# Mutating an antibody Fv against a Liebevirus RNA binding protein

The antibody covers a patch of this Liebevirus RNA binding protein built around a β-strand with backbone groups free to hydrogen bond. Around the strand lie a proline-rich loop, aromatic and aliphatic side chains, and separate acidic and basic spots.

Target: MTPAEALADAATTGSTATVIWSPDAPFPVAPRTGTIESLPGVPGGYLVRDLTRGTTFAFDAYDIADVIFE

Starting Fv: VH: EVQLVESGGDLVKPGGSLKLSCAASGFTFKLFDMSWVRQTPDKRLEWVATILEDPYRTYYPDTVKGRFTISRDNAKNTLYLQMSSLKSEDTAMYYCTRVDGPVRGSMGNFDYWGQGTSVTVSS VL: NIMMTQSPSSLAVSAGEKVTMNCKSSQSVLNSKLNINVLAWYQQKPGQSPKLLIYWASTRHSGVPDRFTGSGSGTDFTLTISSVQTEDLAVYYCHQGLSYDDSTFGGGTKLEIK

Folding the sequences together gives this model.
Amino acid sequence: MTPAEALADAATTGSTATVIWSPDAPFPVAPRTGTIESLPGVPGGYLVRDLTRGTTFAFDAYDIADVIFE
Amino acid sequence: EVQLVESGGDLVKPGGSLKLSCAASGFTFKLFDMSWVRQTPDKRLEWVATILEDPYRTYYPDTVKGRFTISRDNAKNTLYLQMSSLKSEDTAMYYCTRVDGPVRGSMGNFDYWGQGTSVTVSS
Amino acid sequence: NIMMTQSPSSLAVSAGEKVTMNCKSSQSVLNSKLNINVLAWYQQKPGQSPKLLIYWASTRHSGVPDRFTGSGSGTDFTLTISSVQTEDLAVYYCHQGLSYDDSTFGGGTKLEIK
Repeated sequence: MTPAEALADAATTGSTATVIWSPDAPFPVAPRTGTIESLPGVPGGYLVRDLTRGTTFAFDAYDIADVIFE
Repeated sequence: EVQLVESGGDLVKPGGSLKLSCAASGFTFKLFDMSWVRQTPDKRLEWVATILEDPYRTYYPDTVKGRFTISRDNAKNTLYLQMSSLKSEDTAMYYCTRVDGPVRGSMGNFDYWGQGTSVTVSS
Repeated sequence: NIMMTQSPSSLAVSAGEKVTMNCKSSQSVLNSKLNINVLAWYQQKPGQSPKLLIYWASTRHSGVPDRFTGSGSGTDFTLTISSVQTEDLAVYYCHQGLSYDDSTFGGGTKLEIK
């Protein structure tokens, strides 16, 4: 399963996942763990509702290296 | 609850230096980007500096670049602002802020603010 | 730098009235890759620090009453208070944070209650 397919699956199932960022992402960020949602009308755009920070982060599927399911 | 407590504001002469501190509690400090924002006497808000959770990533507006240095000590949950070559236009209330709601490639917003520490630069 | 212009600079209304205030940016504040306007509204009550009300142009921050509504896109944004309460006496600032090295605030709109 590709990282993009795993994101789409997490958004559909509501599973808690950890998003690992690509080293090529334009701004490095620490991994985030939470529930994933698709951004409406933005193909490849997602939100993570970060359980550790209690905040939301919007990102693009091209920015990720891996998705780890709990 | 999230708390941010600034200290170190003082009266200084032009050309002087001052170091501000911000003690953070009620959240996992190392996981958040942090900023300083100042409010001048005319009540305008000006962003001053941002440090990412990666402490080597720092950003400044041109008005303070080269004079101010933001830093953090994650072991002490403390944010710092080292100010040098101070000018009268640096007179302001200085707020410590937490960055929230980030969107990839954008700074985001200041979701919690301290009460501020007052800096006056005057002859 | 993206300049933020707010209008009016001040207004006074009676409790229960609808209030609208405007924010205009000199350039788009849209994160075009994610289609998100990086535009926020802050409330500063007398003697207090600013408090986040709205982010991403229209999303309420936690605990913000639903009488506060953010709208707009591109360069033109609006904060609306549908039924002003006495505790809404404050200065309201808009803010853009589109890039890490350019974060700017509007000059503020002062709301007074008659």

Nothing here is measured: the structures and all effects on binding are computational predictions. Numbering runs sequentially along each chain, without an antibody scheme. Binder residues are marked heavy or light, and unmarked residues are the target's.

At the start, CDR-H3 pairs with the strand at Ala58. The other heavy loops meet Arg53 and the loop around Pro28, while the light chain covers Leu39, Leu47 and Ala58 to Asp60.

## Heavy Glu53→Ile + heavy Pro102→Val

For this variant, the predicted strength of binding shrinks, and the starting Fv remains the parent sequence. In the parent, heavy Glu53 forms a salt bridge with Arg53 and a hydrogen bond to the Ala30 backbone, while heavy Pro102 rests against Phe57. Isoleucine can make neither polar interaction, which may be the cost, but the mutant cannot be placed reliably enough to tell.

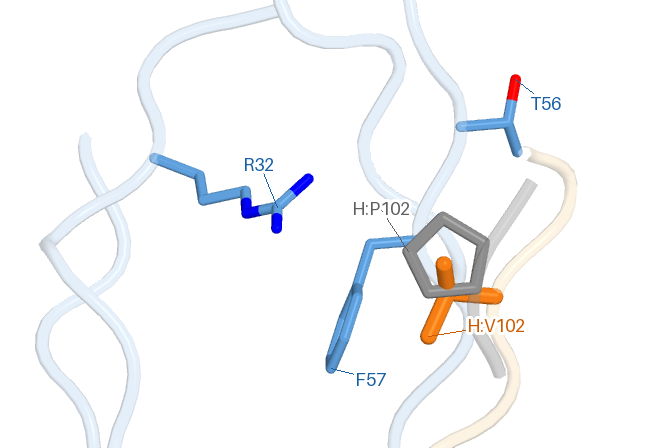
Heavy Pro102→Val near Arg32, Thr56 and Phe57, with the old side chain gray, the new one orange and target residues blue. Each close-up shows one of several predicted models, with close polar atoms joined by dashes; a bond that most other predictions lack is treated as absent in the text.

## Heavy Arg104→Tyr

With heavy Arg104→Tyr, the modelled affinity for the target rises. The arginine, in CDR-H3, touches Pro26 and pairs with Asp63. Tyrosine gives up the salt bridge but still touches both and keeps the backbone bond to Ala58. It also reaches Trp21, Phe27, Val29, Phe57 and Phe59, and hydrogen bonds to the Phe27 backbone. This largely nonpolar pocket seems to suit a ring with a polar tip better than a charge. The design becomes the parent sequence.

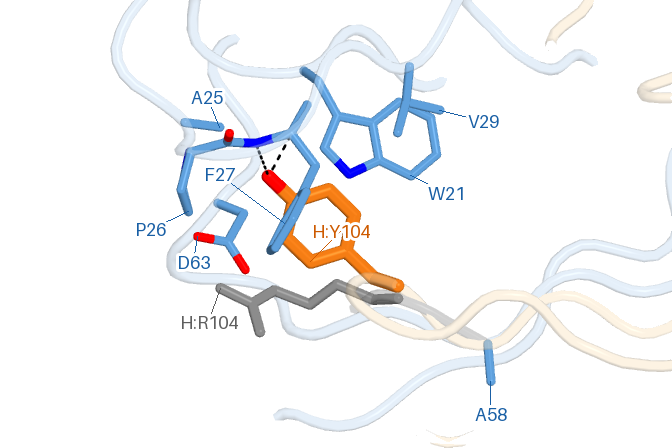
Heavy Arg104→Tyr among Trp21, Pro26, Phe27, Val29 and Asp63.

## Heavy Pro102→Val + heavy Tyr104→Gln

The binder with this pair is predicted to be a far weaker hit than the parent sequence. Heavy Val102 adds contact with Phe57 and a backbone bond to Thr56. Heavy Gln104 hydrogen bonds to Asp63 and still meets Phe57 and Phe59, but loses Trp21, Pro26, Phe27 and Val29. The new bonds apparently cannot pay for a partly emptied pocket, though either mutation may contribute.

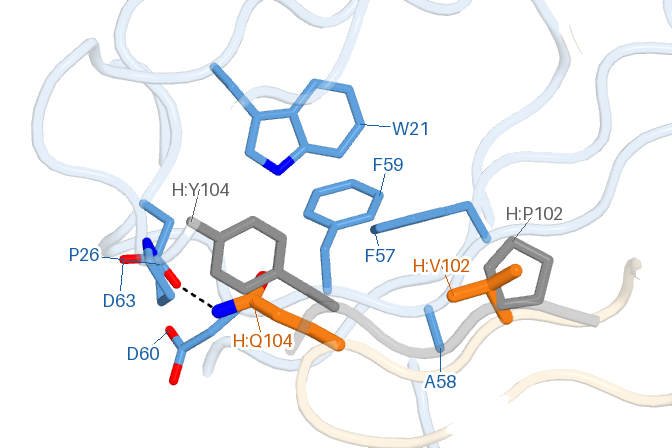
Heavy Tyr104→Gln + heavy Pro102→Val with Trp21, Phe57, Phe59 and Asp63.

## Heavy Tyr104→Val + light Lys33→Arg

For this variant, computed binding weakens. In CDR-L1, light Arg33 keeps the lysine's salt bridge to Asp63 and adds one to Asp60. Heavy Val104 retains only the backbone bond to Ala58, and the loss of the ring's packing probably outweighs the extra charge pair.

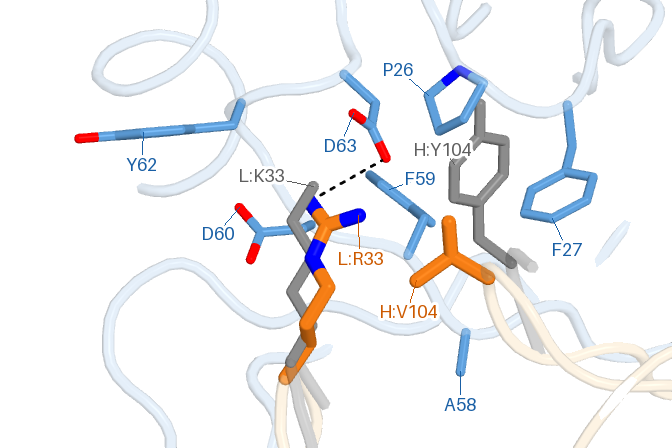
Heavy Tyr104→Val + light Lys33→Arg with Phe27, Ala58, Asp60 and Asp63.

## Heavy Phe32→Ile + heavy Tyr104→Val

With these mutations, predicted affinity falls sharply. Heavy Val104 holds only Phe27 and the Ala58 backbone. In CDR-H1, heavy Phe32 spans Arg53 and Thr55, whereas isoleucine reaches Arg53 alone. The drop exceeds that of the previous valine design, hinting that the phenylalanine matters, although that design also carries light Arg33.

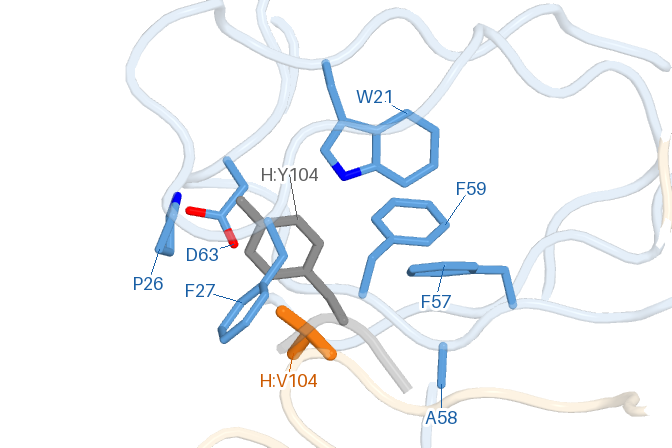
Heavy Tyr104→Val with Trp21, Pro26, Phe27, Phe57 and Phe59.

## Heavy Arg57→Tyr + heavy Pro102→Lys

This binder is modelled as a stronger hit than the parent sequence, and both mutations carry forward. In CDR-H2, heavy Tyr57 lies against Pro28, as the arginine does. Heavy Lys102 keeps the backbone bond to Ala58 and picks up Phe57, which the proline no longer touches in the parent. Aromatic rings stack well on proline, and lysine's methylenes can lie along a phenyl ring, so either change could account for the gain.

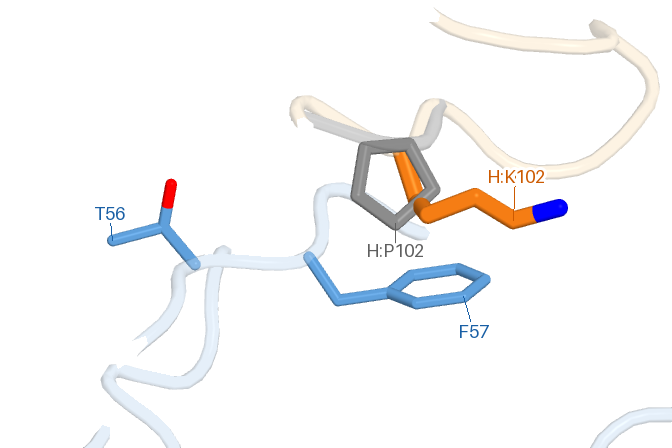
Heavy Pro102→Lys beside Thr56 and Phe57.

## Heavy Lys30→Ser + heavy Tyr56→Asp + light Asn35→Lys + light Tyr55→His

For this variant, the expected strength of binding grows, and it becomes the parent sequence. Light Lys35 settles against Val42, which the shorter asparagine only grazes, and heavy Val103 gains contact with Ala58. Neither mutated heavy position engages the target steadily before or after, and the light Tyr55→His framework mutation removes just a faint touch on Thr56. The added packing may help, but the contacts do not single out a cause.

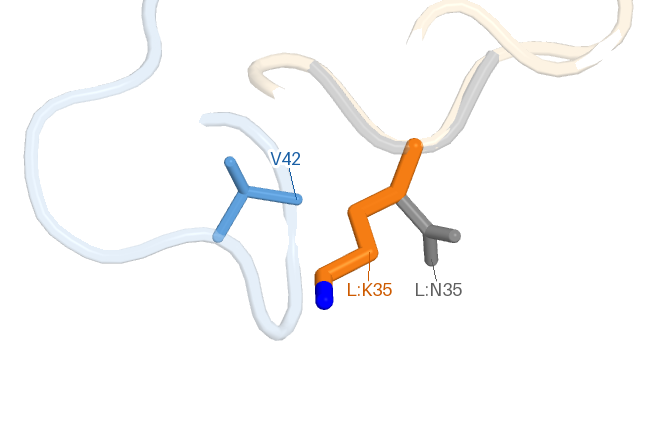
Light Asn35→Lys beside Val42.

## Heavy Leu31→Tyr + heavy Leu52→Val + light Lys33→Arg + light Leu34→Lys

With this set, computed affinity falls steeply. Light Leu34 sits against Leu39, Ala58, Phe59 and Asp60. Lysine there loses the packing with Ala58 and Asp60, although both it and light Arg33 form salt bridges to Asp60 and Asp63. Heavy Tyr31 adds Thr52, but heavy Val52 nearly loses Pro28, and the unchanged heavy Tyr104 lets go of Phe27 and its backbone. Salt bridges again look like poor compensation for disturbed packing.

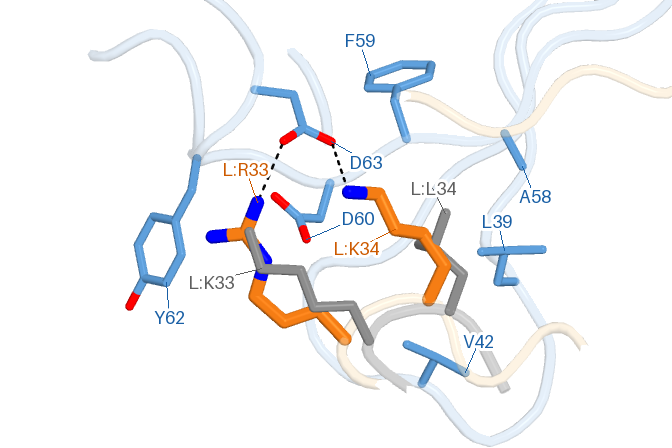
Light Leu34→Lys + light Lys33→Arg with Leu39, Phe59, Asp60, Tyr62 and Asp63.

## Heavy Leu31→Asp + heavy Val99→Ile + heavy Lys102→Asp + heavy Tyr104→Val

This binder is predicted to be a much weaker hit than the parent sequence. Its position on the target is uncertain, so only the old contacts can guide us. Heavy Val99 has no stable contact, but heavy Leu31 leans on Arg53, heavy Lys102 lies on Phe57 and heavy Tyr104 fills the pocket. Replacing them together plausibly strips away too much nonpolar surface.

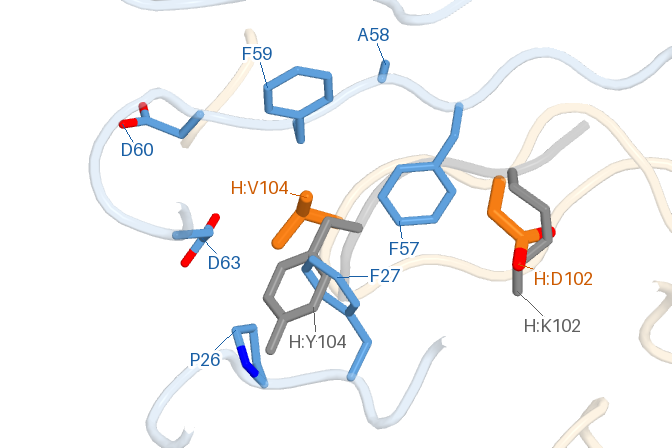
Heavy Tyr104→Val + heavy Lys102→Asp with Phe27, Phe57, Ala58 and Asp63.

## Heavy Glu53→Met

For the heavy Glu53→Met variant, the modelled strength of binding shrinks. In this parent the glutamate pairs with both Arg32 and Arg53. Methionine touches Val29 and Ala30 instead, and heavy Leu31 loses its backbone hydrogen bond to Arg53. Because the mutation stands alone, it argues fairly directly that this basic spot prefers a carboxylate.

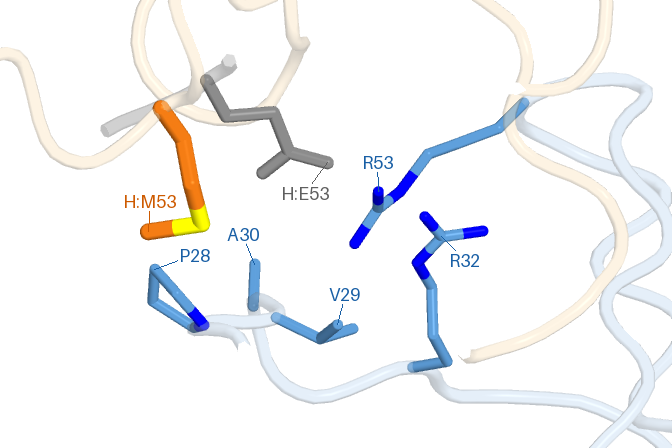
Heavy Glu53→Met with Val29, Ala30, Arg32 and Arg53.

## Heavy Lys102→Thr + heavy Tyr104→Ser

With this pair, predicted affinity falls. Heavy Thr102 reproduces the lysine's contacts with Phe57 and Ala58, while heavy Ser104 keeps only Phe59 and the Ala58 backbone bond. Serine is the likelier cause, since it offers a hydroxyl without the ring that carries it across the pocket.

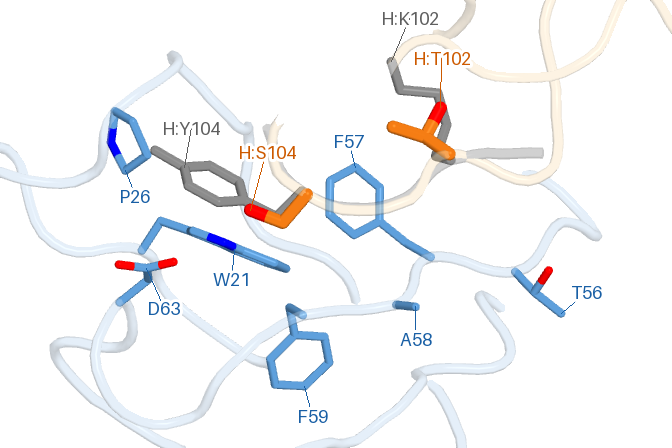
Heavy Tyr104→Ser + heavy Lys102→Thr with Trp21, Phe57, Ala58 and Phe59.

## Heavy Leu52→Ile

The binder with heavy Leu52→Ile is computed to be a comparable hit to the parent sequence, which is retained. Both isomers rest against Pro28, suggesting that this CDR-H2 contact tolerates a change in branching.

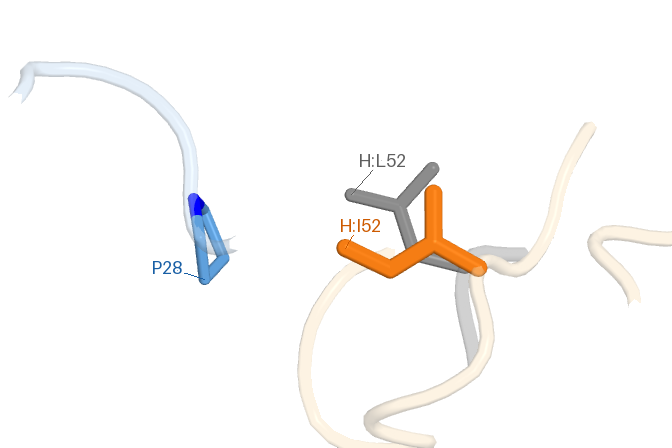
Heavy Leu52→Ile beside Pro28.

## Heavy Leu31→Ile + heavy Tyr57→Leu + heavy Tyr59→Asn + light Leu34→Pro

For this variant, the predicted strength of binding shrinks greatly. Heavy Ile31 still touches Arg53 but lacks the backbone bond. Heavy Leu57 and the unchanged heavy Leu52 both come off Pro28, and heavy Asn59 loses a marginal contact with Phe27. Light Pro34 keeps Ala58 and Phe59 but gives up Leu39 and Asp60. The damage is probably shared between the chains.

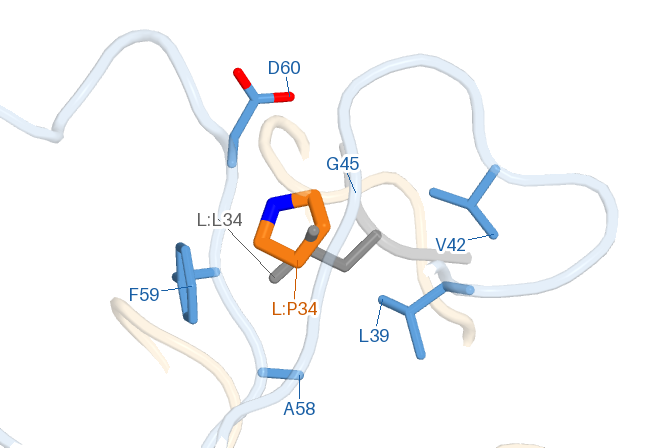
Light Leu34→Pro with Leu39, Ala58, Phe59 and Asp60.

## Heavy Phe32→Leu + heavy Tyr104→Trp

With these mutations, modelled affinity falls a long way. Heavy Trp104 reaches Trp21, Ala25, Phe57 and Asp63, but loses Pro26, Phe27, Val29 and Phe59, along with the hydrogen bond to Phe27. The larger ring seems to fit less well. Heavy Leu32 also loses Thr55, as isoleucine does at that position, so the tryptophan cannot take all the blame.

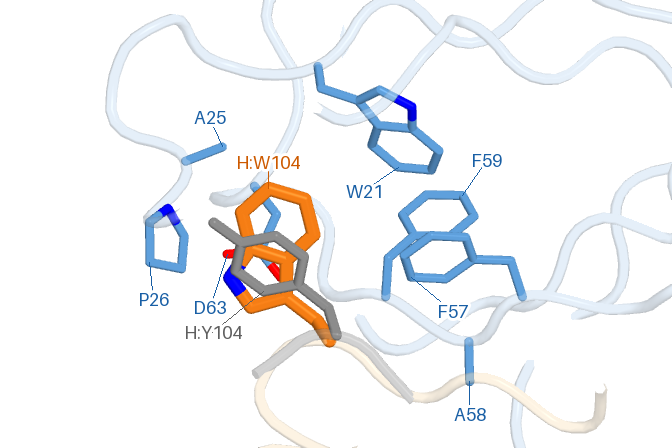
Heavy Tyr104→Trp with Trp21, Ala25, Phe57 and Asp63.

## Heavy Tyr104→Gly

The binder with heavy Tyr104→Gly is expected to be a weaker hit than the parent sequence. The backbone bond to Ala58 survives, but all the ring's contacts vanish, and heavy Lys102 ends up near the like charge of Arg32. This single mutation supports a role for the tyrosine side chain itself. It also suggests that the steeper drops in some other designs involve more than losing the ring.

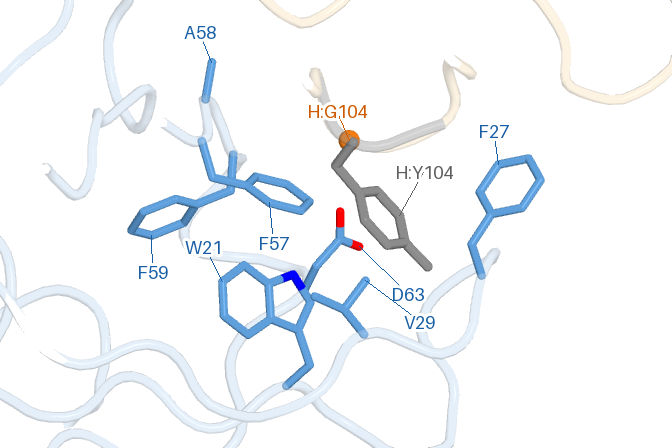
Heavy Tyr104→Gly with Trp21, Phe27, Val29, Phe57 and Phe59.

## The resulting design

The best design combines heavy Lys30→Ser + Tyr56→Asp + Arg57→Tyr + Pro102→Lys + Arg104→Tyr with light Asn35→Lys + Tyr55→His. It is predicted to bind far better than the starting Fv, and its interface is modelled with confidence.

Final Fv: VH: EVQLVESGGDLVKPGGSLKLSCAASGFTFSLFDMSWVRQTPDKRLEWVATILEDPDYTYYPDTVKGRFTISRDNAKNTLYLQMSSLKSEDTAMYYCTRVDGKVYGSMGNFDYWGQGTSVTVSS VL: NIMMTQSPSSLAVSAGEKVTMNCKSSQSVLNSKLKINVLAWYQQKPGQSPKLLIHWASTRHSGVPDRFTGSGSGTDFTLTISSVQTEDLAVYYCHQGLSYDDSTFGGGTKLEIK

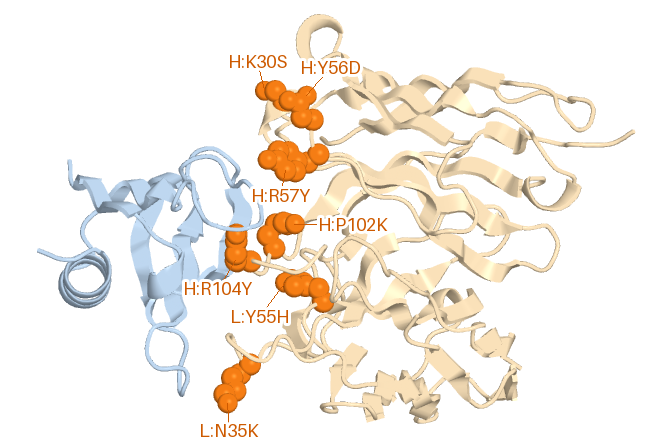
The whole final complex, with the target pale blue, the binder pale orange and side chains that differ from the start as orange spheres.

## What this target wants

The predictions favor a CDR-H3 that pairs its backbone with Ala58 and places heavy Tyr104 in the pocket lined by Trp21, Pro26, Phe27, Val29, Phe57 and Phe59. They also favor an acid at heavy 53, facing Arg32 and Arg53. Single mutations support both side chains.

The remaining preferences come mostly from combined mutations and are less certain. Pro28 is covered by tyrosine at heavy 57 and leucine or isoleucine at heavy 52. Heavy Leu31 and heavy Phe32 lie over Arg53, the latter reaching Thr55, and light Leu34 spans Leu39 and Phe59. Lysines supply packing at heavy 102 and light 35, and a salt bridge to Asp63 from light 33.

The predictions disfavor replacing the pocket tyrosine, removing the acid, making heavy 32 aliphatic, or trading close nonpolar packing for extra salt bridges to Asp60 and Asp63.